A single histidine, flanked by a valine and a leucine in a β-strand, marks the site considered here, with helices and loops completing the surface around it. The target is a DUF5678 domain-containing protein from Nitrososphaeria, possibly just one domain of the full protein, and the binder is a nanobody. All structures and binding effects described below are predicted by computation, and none has been measured at the bench.

Target sequence: MNPQMFMDFELDKLRELKDNYKWLYSNYEVFKRNYKNQFIAIKDEVHLDNDIDLERLLQRLKQNNFNGPIAIEYIYG

Starting nanobody: EVQLVESGGGLVQAGGSLRLSCAASGFTGIILRMTWYRQAPGKEREWVAAITLSGSTDYADSVKGRFTISRDNSKNTVYLQMNSLKPEDTAVYYCNVFVSRRGEPGENYWGQGTQVTVSS

The predicted pose of the binder on its target:
Amino acid sequence: MNPQMFMDFELDKLRELKDNYKWLYSNYEVFKRNYKNQFIAIKDEVHLDNDIDLERLLQRLKQNNFNGPIAIEYIYG
Amino acid sequence: EVQLVESGGGLVQAGGSLRLSCAASGFTGIILRMTWYRQAPGKEREWVAAITLSGSTDYADSVKGRFTISRDNSKNTVYLQMNSLKPEDTAVYYCNVFVSRRGEPGENYWGQGTQVTVSS
Repeated sequence: MNPQMFMDFELDKLRELKDNYKWLYSNYEVFKRNYKNQFIAIKDEVHLDNDIDLERLLQRLKQNNFNGPIAIEYIYG
Repeated sequence: EVQLVESGGGLVQAGGSLRLSCAASGFTGIILRMTWYRQAPGKEREWVAAITLSGSTDYADSVKGRFTISRDNSKNTVYLQMNSLKPEDTAVYYCNVFVSRRGEPGENYWGQGTQVTVSS
């Protein structure tokens, strides 16, 4: 893989992650009302999962083999 | 209209077994996670076990090795096999399903609960 192809691949992943956080943030008031004090996971405009325990959430995300970057955010109560 | 129908609770002696079921219907979207919770009198609701769409499972430390969660995707039903029951397992057991659709935050639906009583 030449350096330009590697850089484009990494930039695409960063753009996807940014878009996932953008969607999360645009819905933050709904998340704040319904998921206080939890970690939530977002990919591709889908609310994948949530948990009060981050390690438990990460284990489930790994086991589900979701491809690409997942936005994870703590929702303050 | 979304309905969750829980069954399988009852009275059992310590050391015994019960199998809980929860069947979900009337929803739109995909059930990404099905979870059992329990609440004993005077206590806060406690997470017990969860199973994901892919079949991955997780358990609270207090039930590991004794309880087994499973799901039947053809019936949108989750089960909790409870073995080696203890008086401390006495509680109302609640089914929760997490449903998600692209473009909207996910939603949680709760069942009415089924009583499990374990006598010594």

Residues are numbered sequentially along each chain, without an antibody numbering scheme. The starting nanobody has no reliably modelled position on the target and serves as the first working design. Each mutant is made from the working design of the moment and compared with it.

Phe98Arg, in the nanobody's CDR3 loop, scores below the starting design. The replacement trades an aromatic ring for a long, positively charged side chain. Neither version docks convincingly, so no contact can account for the difference, and Phe98 stays.

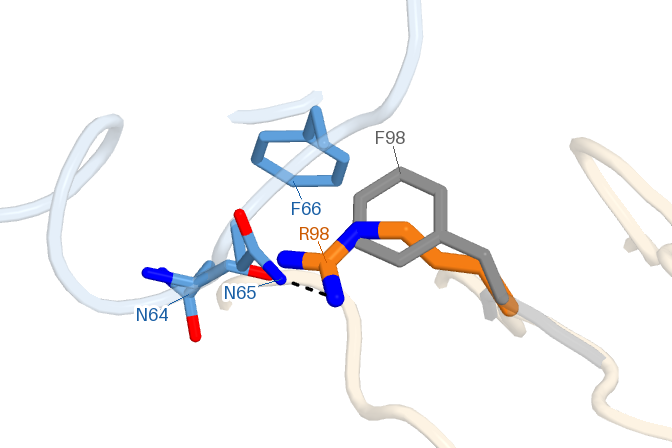
Phe98Arg near target Asn64, Asn65 and Phe66, with the old binder laid onto the new pose, the old side chain in gray, the new one in orange and the target's residues in blue. In every panel, a dashed line is a polar contact in that particular model; the text follows the consensus of the predictions, so the two can differ.

With Ser54Thr + Glu104Tyr, the modelled interface improves. Where there was no dependable pose, Thr54 in CDR2 now forms a hydrogen bond with target Asn64, and Tyr104 in CDR3 grazes target Trp23 and Glu45. Threonine keeps serine's hydroxyl on a more constrained side chain, while tyrosine removes a negative charge near an acidic loop of the target. Either could help, and their effects cannot be separated. This mutant becomes the working design.

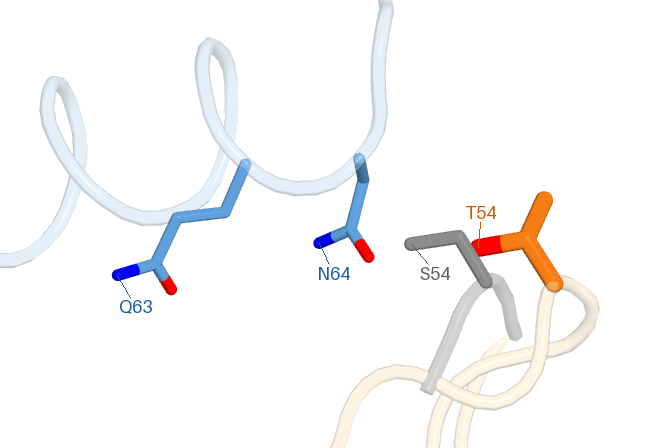
Ser54Thr beside target Gln63 and Asn64.

Leu53Pro, in CDR2, is predicted to strengthen binding. The leucine has no consistent contact with the target, and the proline only brushes target Asn64. So small a contact explains little, but proline restricts the backbone and may hold the loop in a useful shape. Pro53 is carried forward.

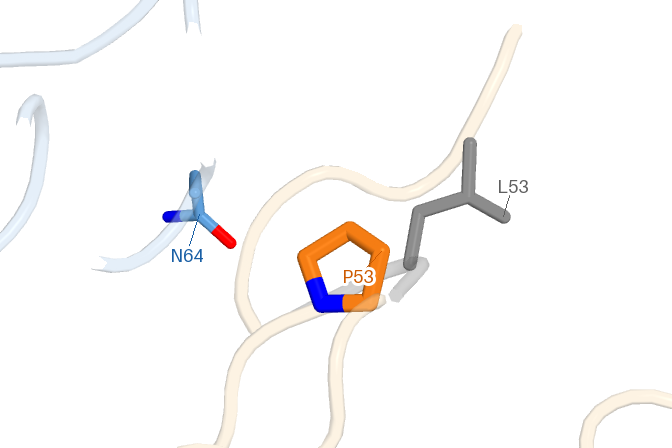
Leu53Pro beside target Asn64.

Made in this new background, Phe98Arg scores far below the working design. Phe98 now lies against the target's strand, packing on His47, Leu48 and Asp49, whereas the arginine mutant has no credible pose. A salt bridge to Asp49 might seem within reach, but a flexible, charged chain is probably a poor substitute for a flat, nonpolar ring here.

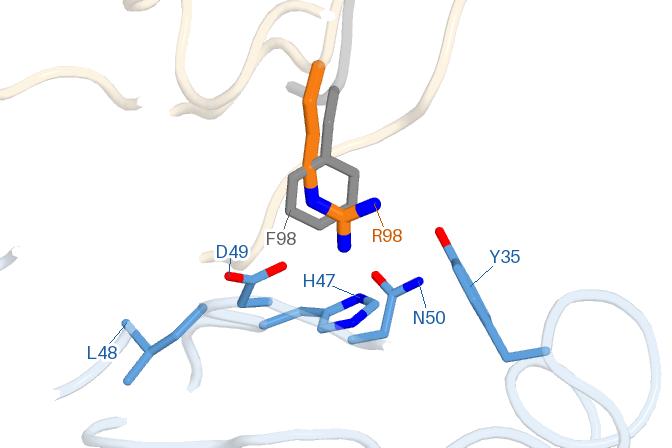
Phe98Arg laid onto the earlier pose, with target Tyr35 and His47 through Asn50.

Predicted affinity decreases sharply for Phe98Tyr + Ser100Gly, and the complex is no longer modelled with confidence. Both replacements alter CDR3 residues that meet the target's strand. Tyrosine adds a hydroxyl to the ring that packs there, and glycine removes the side chain with which Ser100 hydrogen-bonds to the backbone of target His47. Either or both may be responsible.

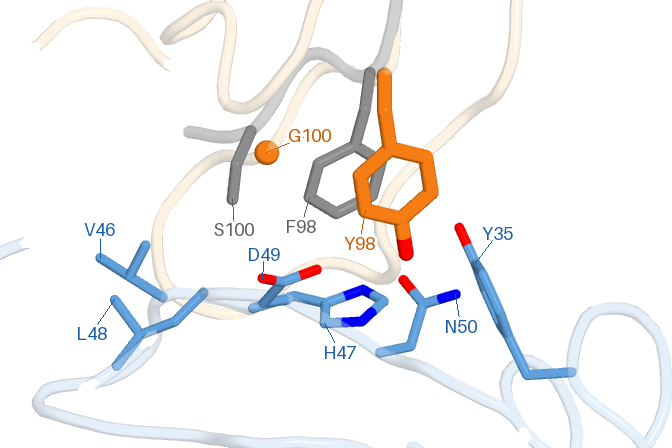
Phe98Tyr + Ser100Gly laid onto the earlier pose, with target Tyr35 and Val46 through Asn50.

Ser100Gln on its own makes the modelled interface deteriorate severely. The serine's hydrogen bond to the target His47 backbone gives way to an uncertain pose. Glutamine can also form hydrogen bonds, but its polar group sits farther from the main chain, which suggests that this position needs a short reach as well as polarity.

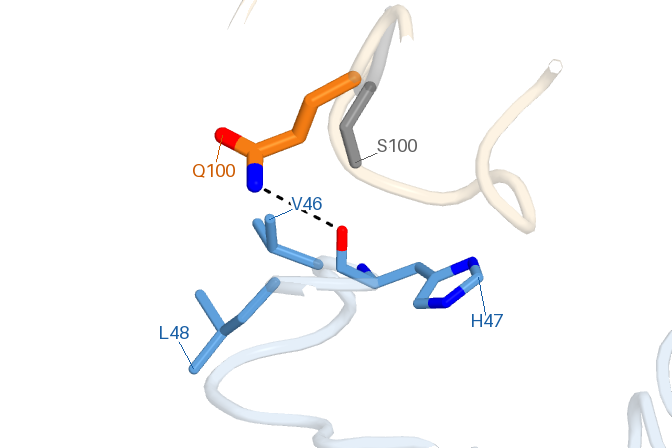
Ser100Gln beside target Val46, His47 and Leu48.

Arg102Asn, further along CDR3, is predicted to weaken binding greatly. The arginine hydrogen-bonds to the backbone of target Asp44 and packs on Glu45 and Val46, while the mutant finds no settled position. Asparagine is probably too short to cover the same surface, and it lacks the positive charge that complements this acidic loop.

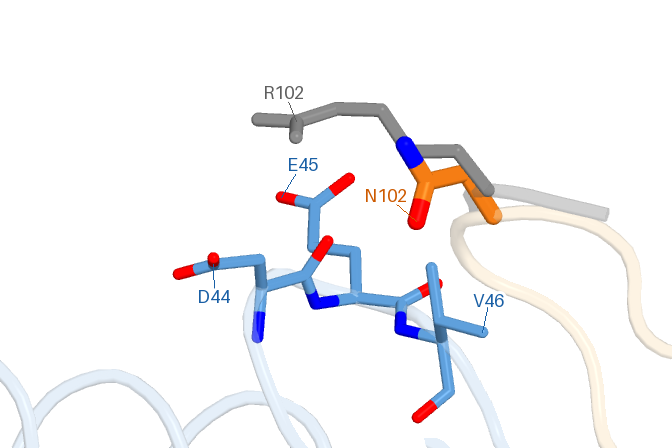
Arg102Asn laid onto the earlier pose, with target Asp44, Glu45 and Val46.

The double mutant Phe98Val + Arg101Asn scores far below the working design and cannot be placed reliably. Valine is hydrophobic but offers much less surface than phenylalanine to target His47, Leu48 and Asp49. Arg101 makes only glancing contact with target Glu45, though its charge could still matter. Lost packing is a plausible cause, but this pair does not isolate it.

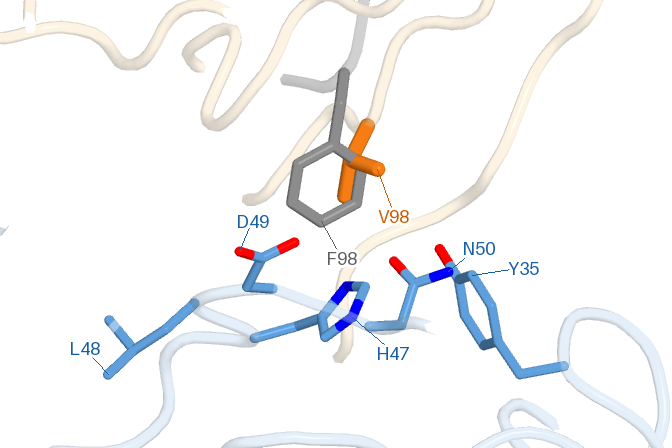
Phe98Val beside target Tyr35 and His47 through Asn50.

For Gly103Leu, predicted affinity decreases steeply. Gly103 in CDR3 forms a backbone-to-backbone hydrogen bond with target Glu45, and the leucine mutant has no trustworthy pose. Such a bond requires the main chains to approach closely. A side chain may obstruct that approach or disfavor a backbone conformation that glycine adopts easily.

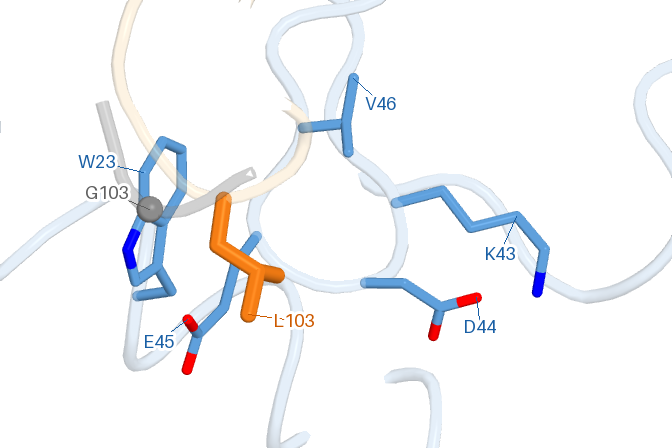
Gly103Leu laid onto the earlier pose, with target Trp23 and Lys43 through Val46.

Gly103Glu + Pro105Leu is likewise predicted to weaken binding greatly, leaving the docking uncertain. Glutamate again puts a side chain where glycine meets target Glu45, and it adds a like charge. Pro105, also in CDR3, packs on the target's helical residues Trp23, Asn27, Val30 and Phe31, where leucine would lack its compact, rigid ring. Since a replacement at 103 is already damaging alone, the cost of losing the proline remains unknown.

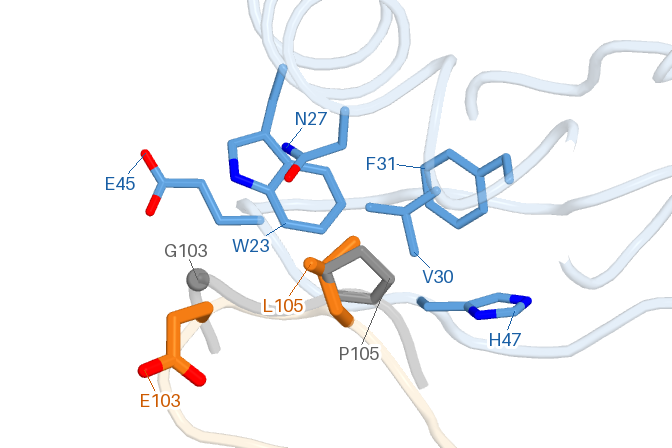
Gly103Glu + Pro105Leu laid onto the earlier pose, with target Trp23, Asn27, Val30, Phe31, Glu45 and His47.

With Asn108Ser, near the end of CDR3, the modelled interface deteriorates markedly. Asn108 hydrogen-bonds to target Tyr35, but no convincing complex emerges with serine. The shorter side chain may be unable to reach that partner.

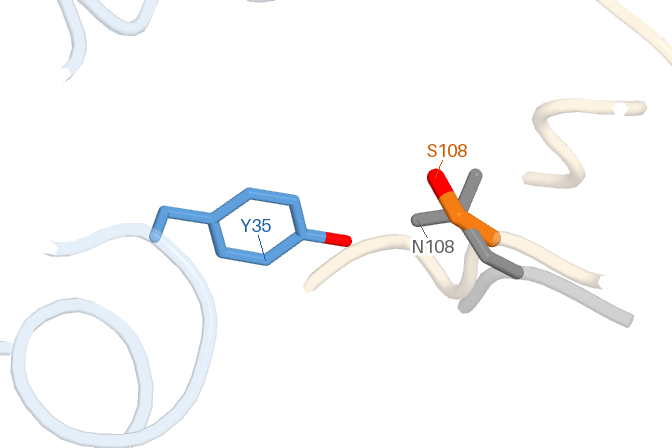
Asn108Ser beside target Tyr35.

With Asn108Asp, the modelled interface improves markedly. Aspartate keeps the hydrogen bond to target Tyr35, adds one from its own backbone to the same residue, and bonds to target Asn50 as well. It has nearly the shape of asparagine, but its carboxylate is a stronger hydrogen-bond acceptor. Together with the serine result, this suggests that the position rewards an acceptor at just this reach. Asp108 joins the working design.

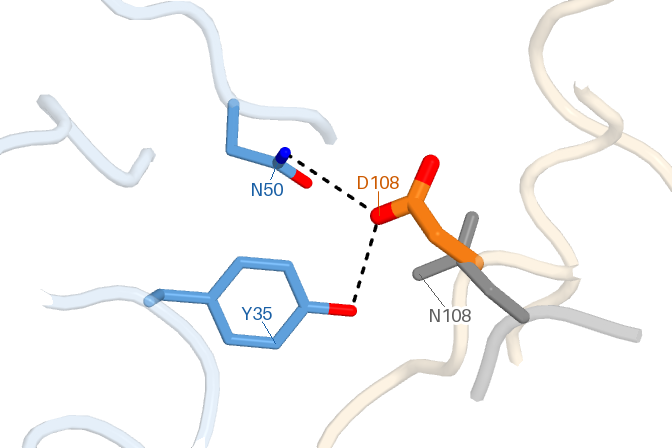
Asn108Asp beside target Tyr35 and Asn50.

Thr54Leu + Phe98Arg scores far below this updated design and has no dependable pose. By this stage Thr54 only skims target Asn64, whereas Phe98 still packs on target His47, Leu48 and Asp49. The arginine has already proved costly alone, so little can be inferred about leucine at 54.

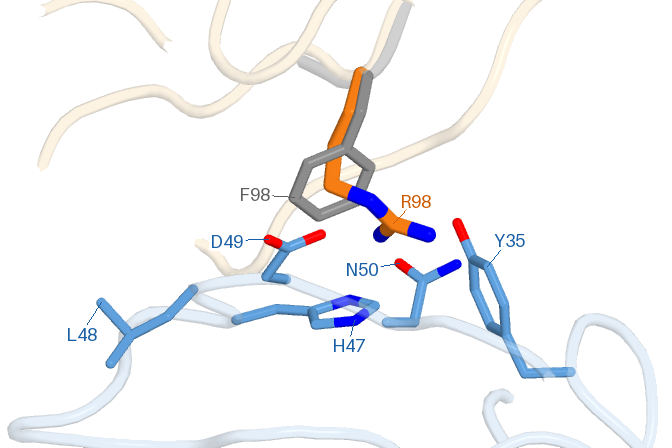
Phe98Arg laid onto the earlier pose, with target Tyr35 and His47 through Asn50.

Phe98Arg by itself, now with Asp108 in place, again brings a large decrease in predicted affinity. The ring's packing on the target strand is lost, along with any well-defined pose. The added hydrogen bonds at 108 apparently cannot compensate.

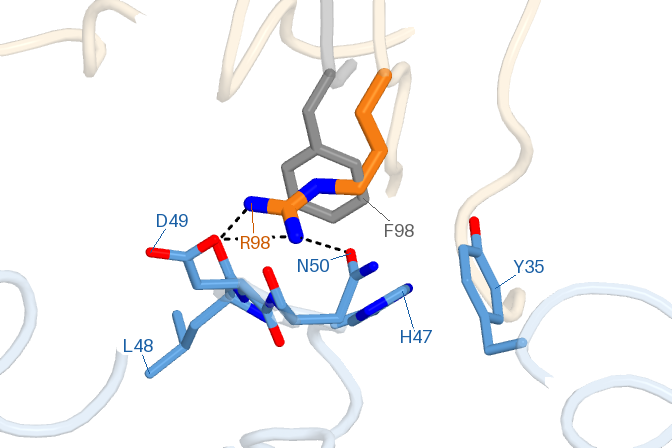
Phe98Arg beside target Tyr35 and His47 through Asn50.

Ser100Ile is predicted to weaken binding severely. Isoleucine has no hydroxyl to offer the backbone of target His47, and the mutant does not dock reliably. As with glutamine, a larger side chain seems unable to reproduce serine's close polar contact.

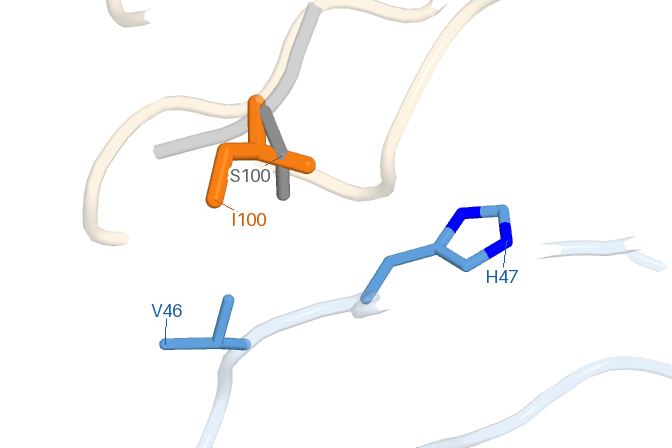
Ser100Ile laid onto the earlier pose, with target Val46 and His47.

Leu32Asp + Ser100Ile also scores far below the working design, although here a pose is retained. In CDR1, Leu32 packs on target Leu48, whereas Asp32 brings a negative charge close to target Asp49. Ile100 packs on target Val46 in place of the serine's hydrogen bond to His47. Repulsion at 32 is plausible, but Ser100Ile alone is enough to cause a large drop.

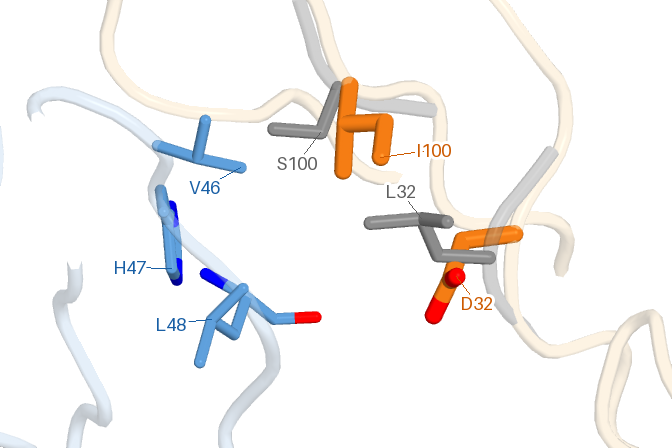
Leu32Asp + Ser100Ile beside target Val46, His47 and Leu48.

For Leu32Asp + Phe98Arg, the modelled interface deteriorates greatly, and the nanobody's position becomes uncertain. Both original residues pack on target Leu48, so the pair exchanges much of its nonpolar cover for charged groups. Again Asp32 comes with a replacement that is harmful by itself, and its own effect is unresolved.

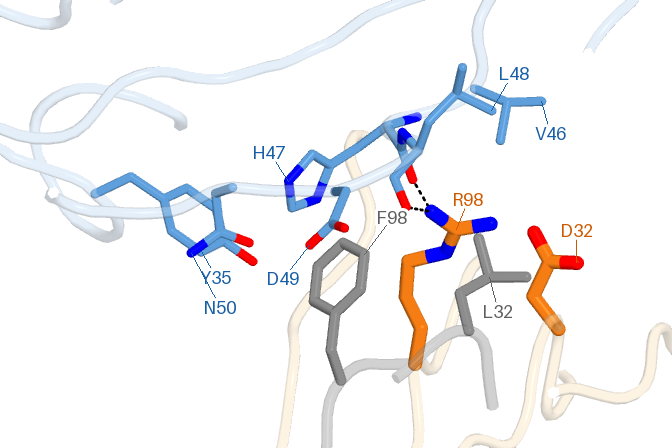
Leu32Asp + Phe98Arg beside target Tyr35 and Val46 through Asn50.

Asp58Val, in CDR2, causes a large decrease in predicted affinity. The aspartate only grazes target Arg56 and Gln59, while the valine packs on Gln59, so direct contacts do not explain the loss. The negative charge may be attracted at a distance to Arg56 and Arg60 on that target helix. Asp58 stays.

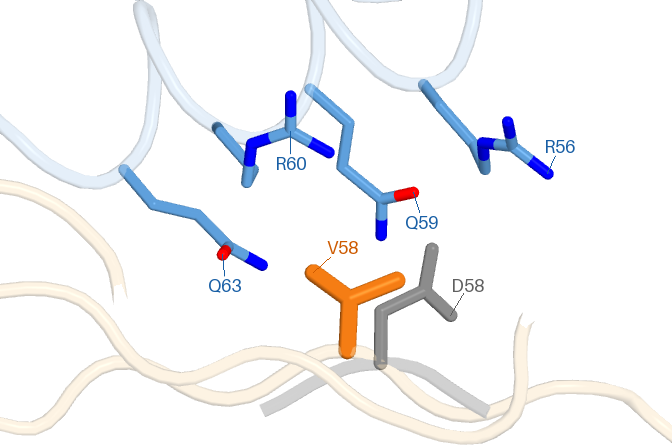
Asp58Val beside target Arg56, Gln59, Arg60 and Gln63.

The best design overall carries Leu53Pro + Ser54Thr + Glu104Tyr + Asn108Asp. It scores far above the starting nanobody, although its interface is modelled with only moderate confidence.

Final nanobody: EVQLVESGGGLVQAGGSLRLSCAASGFTGIILRMTWYRQAPGKEREWVAAITPTGSTDYADSVKGRFTISRDNSKNTVYLQMNSLKPEDTAVYYCNVFVSRRGYPGEDYWGQGTQVTVSS

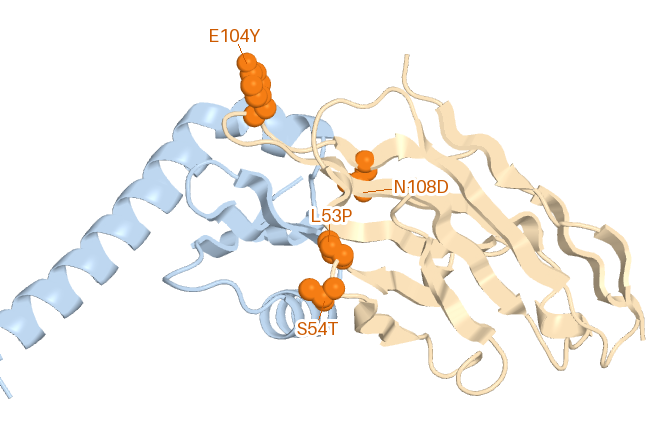
The whole final complex, with the target in pale blue, the binder in pale orange and the side chains that differ from the start as orange spheres.

Against this target, the predictions favor a CDR3 that fits closely along the stretch from Asp44 to Asn50. The preferred binder has phenylalanine at 98 for packing, a small hydroxyl at 100 for the target His47 backbone, a long basic side chain at 102, and glycine at 103 for close main-chain contact. Aspartate at 108, bonding to target Tyr35 and Asn50, gives the largest predicted gain from a single replacement. Binder Pro105 covers the patch around target Trp23 and Phe31, and the backbone of Gly106 bonds to target Tyr35 and His47.

Other binder contacts support this core in the model, though none is tested in isolation. Leu32 packs on target Leu48, and Arg33 forms a salt bridge with target Asp49 and bonds to the Asn50 backbone, despite lying near the like-charged Arg60. Framework Trp47, with Thr52 and Ser56 of CDR2, rests on the target helix bearing Arg56, Gln63 and Asn64. The predictions also favor proline at 53, aspartate at 58, and Thr54 and Tyr104 as a pair. They argue against arginine at 98, added bulk at 100 or 103, shorter side chains at 102 or 108, and giving up the charge at 58 for extra hydrophobic contact.